Nanobody designs against a cyanobacterial plasmid stabilization protein

A valine near the end of one target strand lay beneath two loops of the starting nanobody, amid a patch of hydrophobic side chains bordered by polar ones. The target was a plasmid stabilization system protein from Cyanophyceae, possibly a single domain of it. All structures and binding effects here came from computation, and none from measurement.

Target: MEVQFSKRAVRFLKKQDAKTADRIRQKILQLQSMLEVEGVIPFNELDIKKLKGQWDGYFRLRIGQIRVIFTVVAGEIEVLLIYDIDVRGSVYE

Starting nanobody: QVQLQESGGGLVQAGGSLRLSCAASGRTLRVLAMGWFRQAPGKEREFVAAVIVDVDIKYNADSVKGRFTISRDNAKNTVSLQMNSLKPEDTAVYYCAAFRPSRGASAGFYYWGQGTQVTVSS

A model of the two together, with the target as the first chain:
Amino acid sequence: MEVQFSKRAVRFLKKQDAKTADRIRQKILQLQSMLEVEGVIPFNELDIKKLKGQWDGYFRLRIGQIRVIFTVVAGEIEVLLIYDIDVRGSVYE
Amino acid sequence: QVQLQESGGGLVQAGGSLRLSCAASGRTLRVLAMGWFRQAPGKEREFVAAVIVDVDIKYNADSVKGRFTISRDNAKNTVSLQMNSLKPEDTAVYYCAAFRPSRGASAGFYYWGQGTQVTVSS
């Protein structure tokens, strides 16, 4: 499974200090690994919420005050897409 | 439900070019990815190229890298496949496909067009 970051997600990571950026990357790697092993979203192991409305099919992973918006493309082009990363209190809440 | 309409197929000489187009219509629900697959006689359907619509991230099969280019137009639910340096082995029915994410934790669904024939003569 390939992990892809949006330009917004990359910009957010570049603005963080190294410790915070590493913590985010490690959680995303954990998510990727569990998706590869389990084939399902690991709601029980990670702080993940299913989004609704215009974001139907997207999920939010929380890492402290940081929020990762992601989705999965499966089948022919298996990808974990990191759509956005931001601080709690954004429009996605 | 999403409906897909392909156009631009036909007969072309080896080394030539074609441009396929695919328009998605129907319900206004978000399509996450659009792409192209092909099926040659006696072979399984194979992936050609795709784009993740909202973030414009593109993929190409190794067999077409450097020769085929997928792109979106301004409508966001329309994609094109520019096919250059065509070879007889590119002869196939080309299918437009759209991927929509599932509402659950599982994989989403692919929607398929009817296909358009591409024939490359030597």
């Amino acid at each position: 499974m390939e992990v892809q970051f949006s330009k917004r997600a990359v910009r957010f990571l570049k603005k963080q200090d190294a410790k915070t950026a590493d913590r985010i990357r490690q959680k995303i790697l954990q998510l990727q690994s569990m998706l590869e092993v389990e084939g399902v979203i690991p709601f029980n192991e990670l702080d993940i919420k299913k989004l609704k409305g215009q974001w139907d099919g997207y999920f939010r992973l929380r890492i402290g005050q940081i929020r990762v918006i992601f989705t999965v493309v499966a089948g022919e082009i298996e990808v974990l897409l990191i759509y956005d990363i931001d601080v709690r209190g954004s429009v996605y809440e | 439900q999403v409906q897909l309409q392909e156009s631009g197929g036909g007969l072309v000489q080896a080394g030539g070019s074609l441009r396929l187009s695919c328009a998605a219509s129907g319900r206004t629900l978000r399509v996450l990815a659009m792409g192209w697959f092909r099926q040659a006689p006696g072979k399984e359907r194979e992936f050609v190229a795709a784009v993740i619509v909202d973030v414009d991230i593109k993929y190409n099969a190794d067999s077409v890298k450097g020769r085929f280019t997928i792109s979106r137009d301004n409508a966001k639910n329309t994609v094109s496949l520019q096919m250059n340096s065509l070879k007889p082995e590119d002869t196939a029915v080309y299918y437009c496909a759209a991927f929509r994410p599932s509402r659950g934790a599982s994989a989403g669904f692919y929607y398929w067009g009817q296909g358009t024939q591409v024939t490359v003569s030597s």

Residues are numbered sequentially along each chain, without an antibody numbering scheme. At the start, the binder's CDR1 and CDR3 met at that valine, target Val73. CDR2 lay along the target strands, reaching Gln4, Val79, Leu81 and Tyr83, while framework Phe37 and Phe47 rested against the target loop bearing Glu76 and Ile77. Each step mutated the current lead, the best design up to then, and was compared with it.

Step 1. Ala50Val was classed as affinity-enhancing in the prediction. Ala50, in CDR2, had only grazed target Ile77, whereas valine packed against it, and its two extra methyl groups probably filled a hydrophobic gap. Elsewhere, binder Arg30, Ser102 and Ala105 gained hydrogen bonds to target Gln54, Lys50 and Ile41, respectively, although Leu32 and Arg103 lost packing. This variant became the current lead.

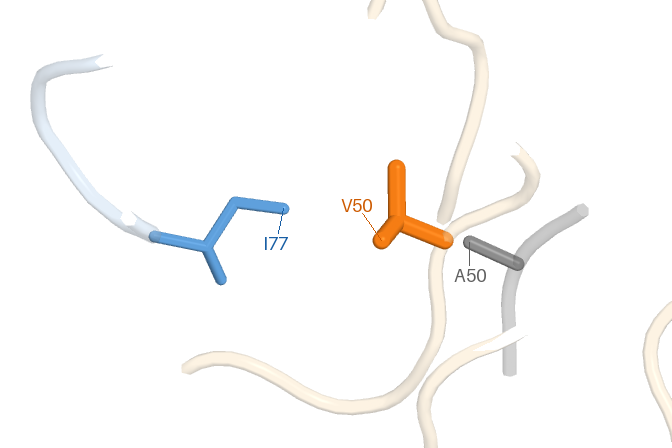
Ala50Val beside target Ile77, with the old side chain in gray, the new one in orange and the target in blue. Dashes in these pictures mark polar contacts in a single prediction; the text follows the consensus of the predictions, so the two can differ.

Step 2. Per the model, Val50Ala, Asp54Tyr and Phe99Tyr together severely impaired recognition of the target. In the lead, Val50 had packed on target Ile77, CDR2 Asp54 had hydrogen-bonded to Tyr58 and leaned on Tyr83, and CDR3 Phe99 had covered Val73 and Ala74. The variant could not be placed reliably on the target, and this step alone could not separate the three mutations. The lead was retained.

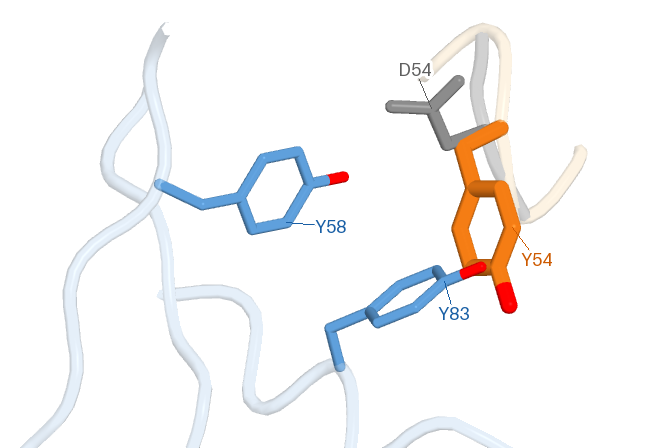
Asp54Tyr near target Tyr58 and Tyr83, with the variant laid onto the earlier design's pose.

Step 3. When Asp54Tyr was applied alone, predicted binding fell sharply, again with no dependable pose. This mutation was therefore enough to account for the previous result, leaving its two companions unjudged. Aspartate is short and polar, and an aromatic ring may have been too bulky for its place beside target Tyr58 and Tyr83. The variant was dropped.

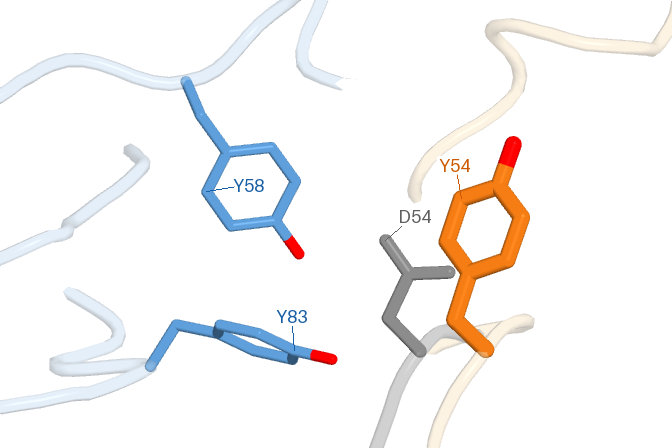
Asp54Tyr alone, superimposed on the earlier design's pose, with target Tyr58 and Tyr83.

Step 4. The prediction classed Leu32Ile as affinity-reducing. CDR1 Leu32 had lightly brushed target Gly57, Tyr58 and Thr71 through Val73, and isoleucine packed more definitely on Tyr58 and Thr71. However, binder Val55 left target Tyr83, Ser102 lost its bond to Lys50, and Tyr59 traded packing on Gln4 for a hydrogen bond to Glu2. Branching closer to the backbone may have shifted the fit, with costs that outweighed the local gain. Leucine stayed.

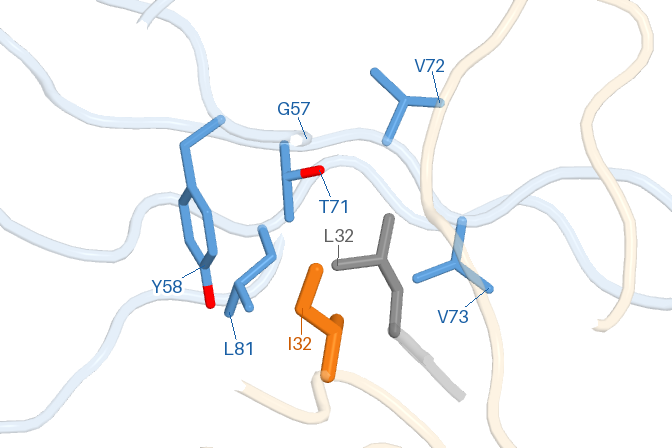
Leu32Ile among target Gly57, Tyr58, Thr71, Val72, Val73 and Leu81.

Step 5. Asp54Phe, Tyr59Met and Tyr110Met, taken together, greatly weakened modelled recognition. No credible complex emerged, and the lead stood. CDR2 Tyr59 had spanned target Glu2, Gln4 and Val79 and hydrogen-bonded to Gln4, which methionine would do poorly; CDR3 Tyr110 had only skimmed the target. A ring at position 54 was suspect after step 3, but no mutation was isolated here.

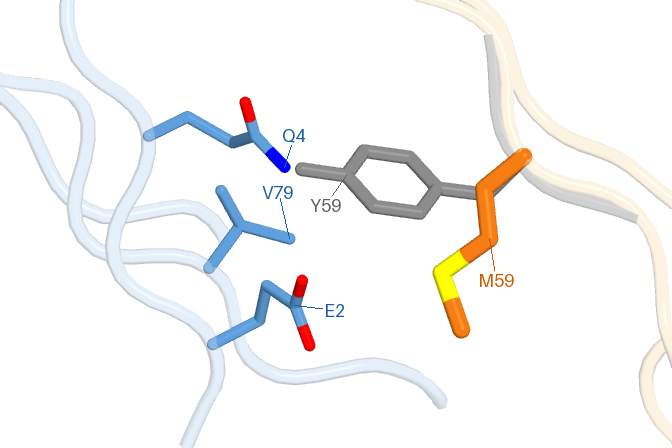
Tyr59Met near target Glu2, Gln4 and Val79, with the variant overlaid on the earlier design's pose.

Step 6. With Val55Gly, Phe99Trp and Pro101Ile applied, binding was expected to drop steeply. CDR2 Val55 had packed on target Leu81 and Tyr83, while in CDR3 Phe99 had rested on Val73 and Ala74, and Pro101 on Asp56 and Gly57. The mutations removed one side chain, enlarged another and released proline's restraint on the loop. Any of these could explain why the pose became uncertain, and none was kept.

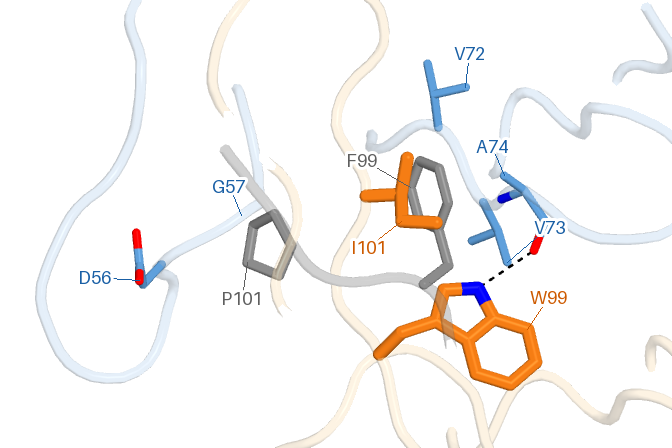
Phe99Trp and Pro101Ile with target Asp56, Gly57, Val72, Val73 and Ala74.

Step 7. Arg30Asn came out as affinity-reducing in the model. CDR1 Arg30 had reached the backbone of target Gln54 with a hydrogen bond and packed on Tyr58; asparagine, apparently too short for this, only brushed Gln54 and Asp56. Binder Asp54, Ser102 and Ala105 also lost their hydrogen bonds, and added packing by Leu32 and Ile52 did not compensate. Arginine remained.

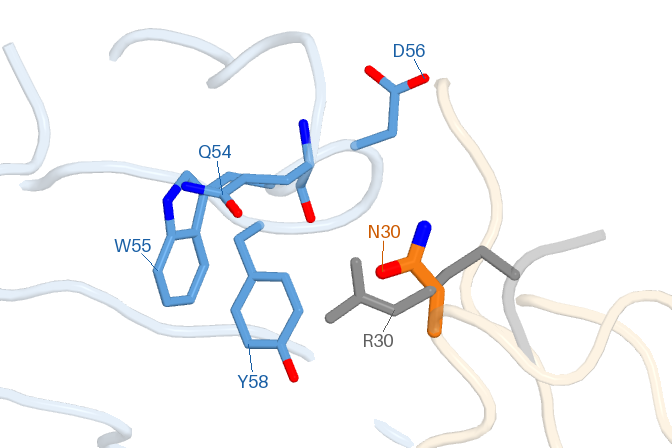
Arg30Asn beside target Gln54, Trp55, Asp56 and Tyr58.

Step 8. According to the model, Ala105Ser probably impaired recognition. CDR3 Ala105 had packed on target Phe43 and formed a backbone-to-backbone hydrogen bond with Ile41, but serine held no lasting contact. A hydroxyl group may have been less suited than a plain methyl to this hydrophobic spot. The current lead was unchanged.

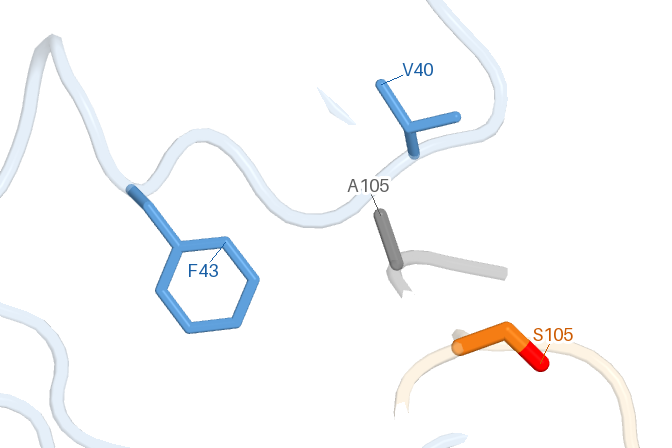
Ala105Ser near target Val40 and Phe43.

Step 9. On applying Ser102Thr, computed binding went down. The backbone of CDR3 Ser102 had hydrogen-bonded to target Lys50, whereas threonine merely grazed Asp56. Since the lost bond involved the main chain, the added methyl probably acted by changing the loop's shape. New packing of binder Val55 on target Ser6 did not offset this, and serine was kept.

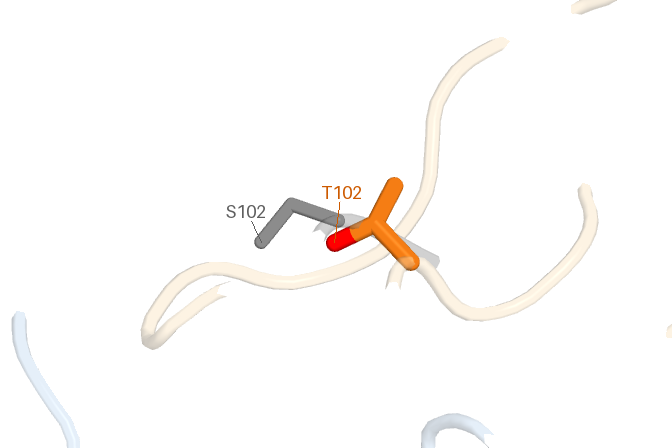
Ser102Thr, with no target residue close enough to be drawn.

Step 10. The combination of Phe99Leu, Pro101Asp and Tyr110Arg was predicted to be strongly affinity-reducing. It left no trustworthy pose and was discarded. These CDR3 mutations took a ring away from target Val73 and Ala74, put a negative charge where proline had met target Asp56, and replaced a lightly engaged tyrosine. Lost packing and charge repulsion were both plausible causes, though neither was tested alone.

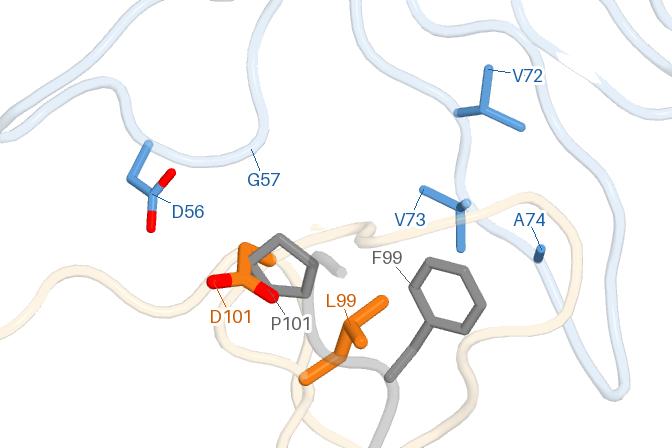
Phe99Leu and Pro101Asp with target Asp56, Gly57, Val72, Val73 and Ala74.

Step 11. In the model, Leu32Met badly impaired recognition, and the binder no longer settled into a clear pose. The light contacts of Leu32 around target Tyr58 and Thr71 did little to explain so large an effect. Since isoleucine had also fared worse, leucine's particular shape may have mattered for seating CDR1. It was retained.

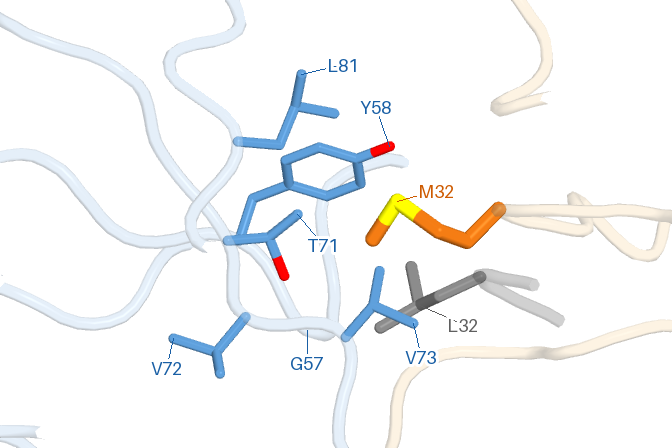
Leu32Met among target Gly57, Tyr58, Thr71, Val72, Val73 and Leu81.

Step 12. When Ile52Phe, Ile57Asn and Phe99Tyr were applied together, predicted binding rose sharply. In CDR2, Ile52 had packed only on target Val73, while phenylalanine bridged Val73, Val79 and Leu81. Ile57 had simply rested on target Gln4; asparagine hydrogen-bonded to it and to the backbone of Phe5. Tyr99 kept the packing on Val73 and added hydrogen bonds to the backbone of target Val72 and Ala74. Binder Leu32 and Phe37 gained packing, while Tyr59 let go of target Gln4 and Ser102 of Lys50. Each new side chain looked suited to its surroundings, but the credit belonged to the set, which was carried forward as the current lead.

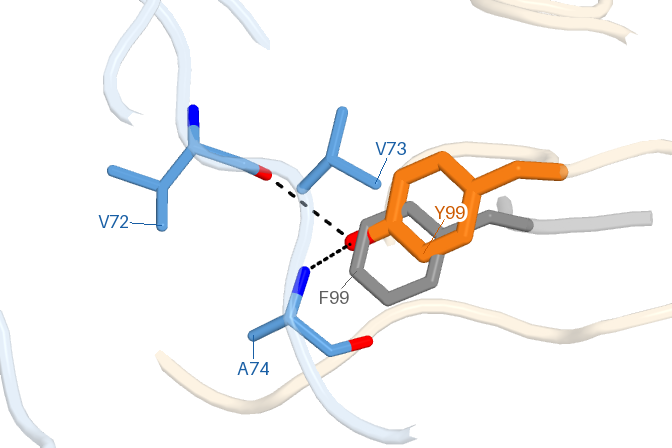
Phe99Tyr against target Val72, Val73 and Ala74.

Step 13. The computed classification for Ala33Leu was affinity-enhancing. CDR1 Ala33 had made no sustained contact, while leucine reached target Val73, probably burying more of that hydrophobic side chain. Binder Leu32 lost its packing on target Tyr58, and Asp54 lost its hydrogen bond to the same residue, so that bond was evidently dispensable here. This variant took over as the current lead.

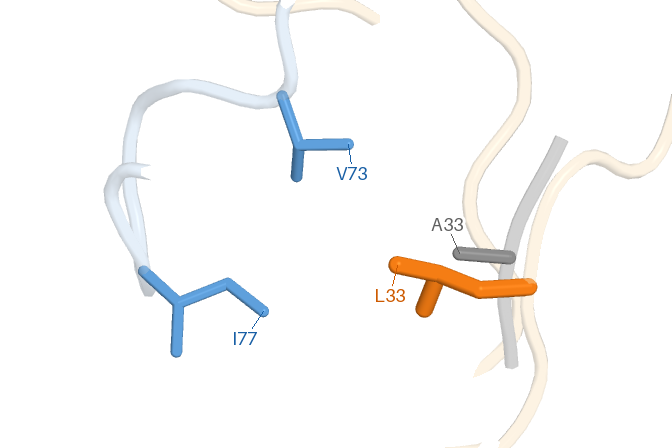
Ala33Leu with target Val73 and Ile77.

Step 14. Per the model, Phe52Leu greatly impaired recognition. Leucine kept target Leu81 and touched Gln4, but gave up Val73 and Val79. Binder Leu32 gained packing on Val73, and Pro101 lost it on target Gly57. The result suggested that hydrophobicity alone was insufficient at position 52 and that the ring's breadth was needed to span the patch. Phenylalanine stayed.

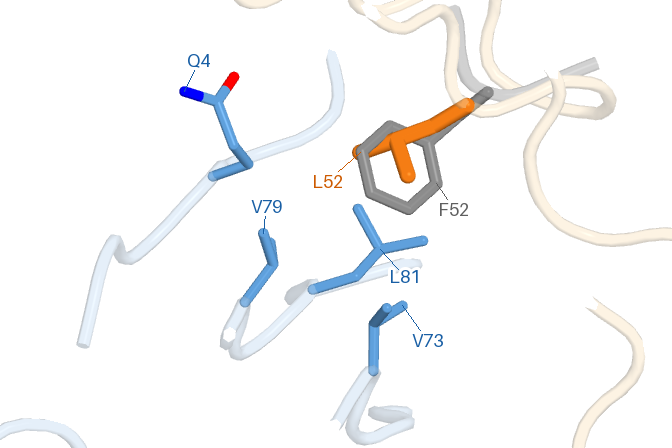
Phe52Leu over target Gln4, Val73, Val79 and Leu81.

Step 15. With Arg30Asn applied to this newer lead, predicted binding stayed about flat. Arg30 by now only skimmed target Asp56, and asparagine likewise skimmed Gln54. Unlike in step 7, there was no hydrogen bond to lose, which probably explained the different cost of the same mutation. It was not adopted.

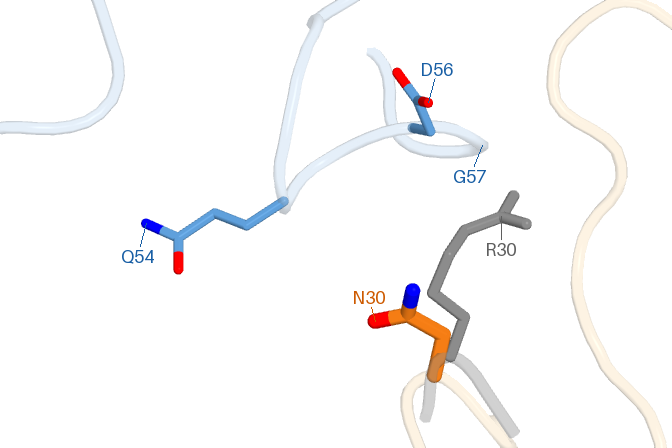
Arg30Asn near target Gln54, Asp56 and Gly57.

Step 16. Phe52Ser was classed by the model as strongly affinity-reducing. Small, polar serine could hardly replace a ring lying across target Val73, Val79 and Leu81, and no convincing pose was found. Together with step 14, this pointed to a need for broad nonpolar coverage here. The lead held.

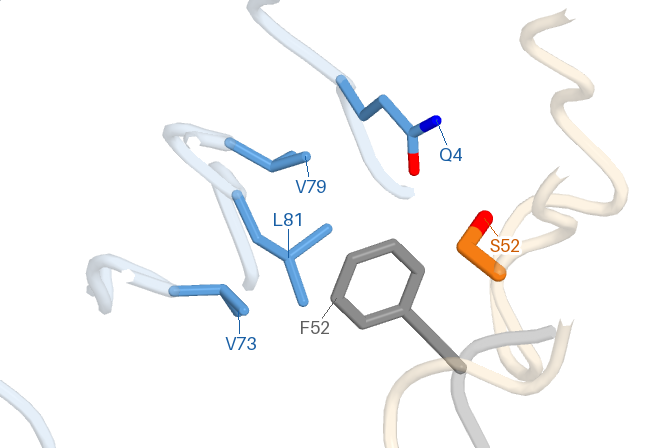
Phe52Ser with target Gln4, Val73, Val79 and Leu81.

Step 17. Asp54Glu, Tyr59Arg and Arg103Val jointly caused a large loss of modelled recognition. Glu54 still packed on target Tyr83. Arg59 formed a salt bridge with target Glu2 but lacked tyrosine's packing on Val79, while CDR3 Val103 only packed on target Asp56, where arginine had made a salt bridge. Binder Leu33 and Phe52 both slipped off Val73, and Val55 off Leu81, despite some new packing elsewhere. This disturbance of the hydrophobic center may have mattered more than the exchange of salt bridges. No single mutation could be blamed, and all were dropped.

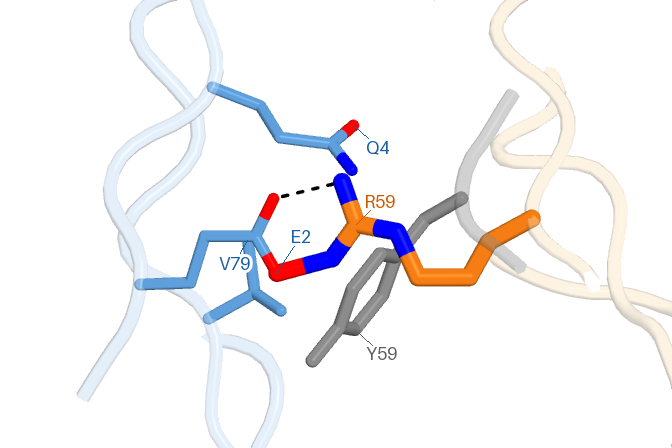
Tyr59Arg beside target Glu2, Gln4 and Val79.

Step 18. When Gly108Tyr was introduced, expected binding hardly moved. CDR3 Gly108 had no persistent contact, and tyrosine only brushed target Asp56, Gly57 and Tyr58, while binder Pro101 lost its packing on Gly57. The position seemed to have room for a ring but little for it to grip. Glycine was kept.

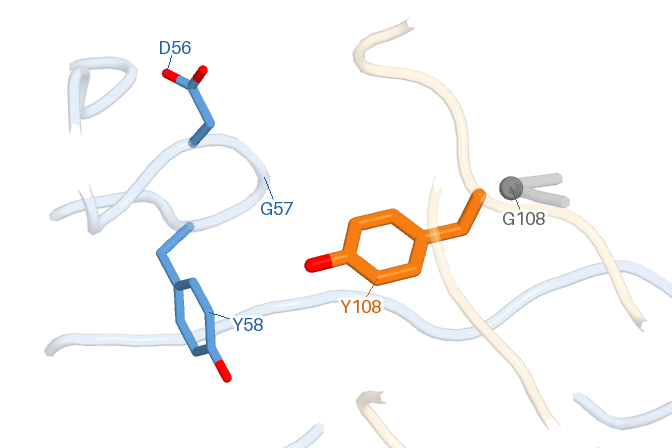
Gly108Tyr near target Asp56, Gly57 and Tyr58.

Step 19. Tyr59Trp was affinity-reducing in the prediction. Tryptophan preserved tyrosine's packing on target Glu2 and Val79 and extended it to Ile77, but binder Asp54 lost contact with target Tyr83. The larger ring may have displaced CDR2, although the contacts gave only a partial explanation. Tyrosine remained.

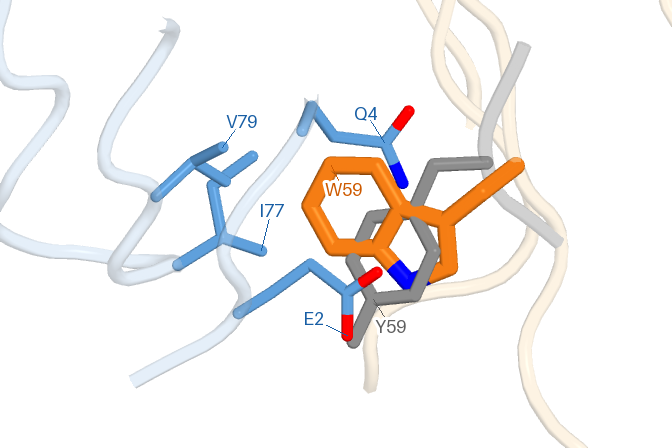
Tyr59Trp with target Glu2, Gln4, Ile77 and Val79.

The best design overall was the one from step 13, carrying Ala33Leu, Ala50Val, Ile52Phe, Ile57Asn and Phe99Tyr. It was predicted to bind far better than the starting nanobody, with a confidently modelled interface.

Final nanobody: QVQLQESGGGLVQAGGSLRLSCAASGRTLRVLLMGWFRQAPGKEREFVAVVFVDVDNKYNADSVKGRFTISRDNAKNTVSLQMNSLKPEDTAVYYCAAYRPSRGASAGFYYWGQGTQVTVSS

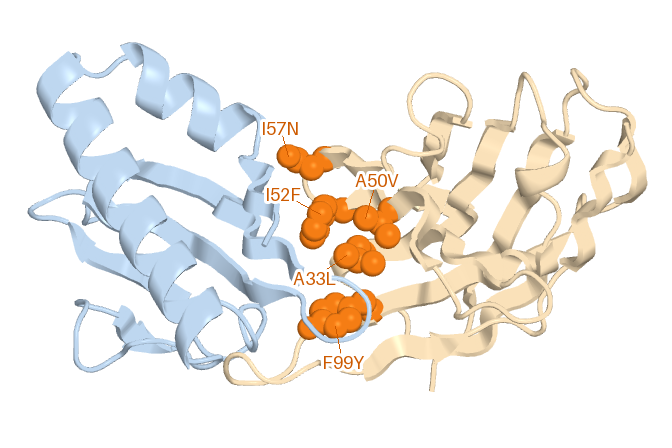
The whole final complex, with the target in pale blue, the binder in pale orange and the side chains that differ from the start as orange spheres.

The predictions favored, above all, well-fitted hydrophobic cover over target Val73, Ile77, Val79 and Leu81. Binder position 52 needed a broad ring, with phenylalanine far ahead of leucine or serine. Leu33 against Val73 and Val50 against Ile77 each improved on alanine. Tyr99 also lay on Val73, although its backbone hydrogen bonds from step 12 did not persist in the final model, and Val55 covered target Ser6, Leu81 and Tyr83.

Around that center, the favored design paired polar groups with the target's rim: Asn57 with Gln4 and the Phe5 backbone, Arg103 with Asp56, framework Arg45 with Glu76, and Tyr110 with the backbone of Ala74, Glu76 and Ile77. None of these binder residues was tested alone, so their individual worth was less certain.

The predictions also favored keeping Leu32, Asp54, Tyr59, Ser102 and Ala105. Changes to avoid included an aromatic ring at 54, isoleucine or methionine at 32 and tryptophan at 59, along with threonine at 102 and serine at 105 while those positions were engaged. Positions 30 and 108 each tolerated a mutation in the final background, without benefit. Added bulk was favored where it filled hydrophobic space, but a new contact was no assurance of better predicted binding when it unsettled others.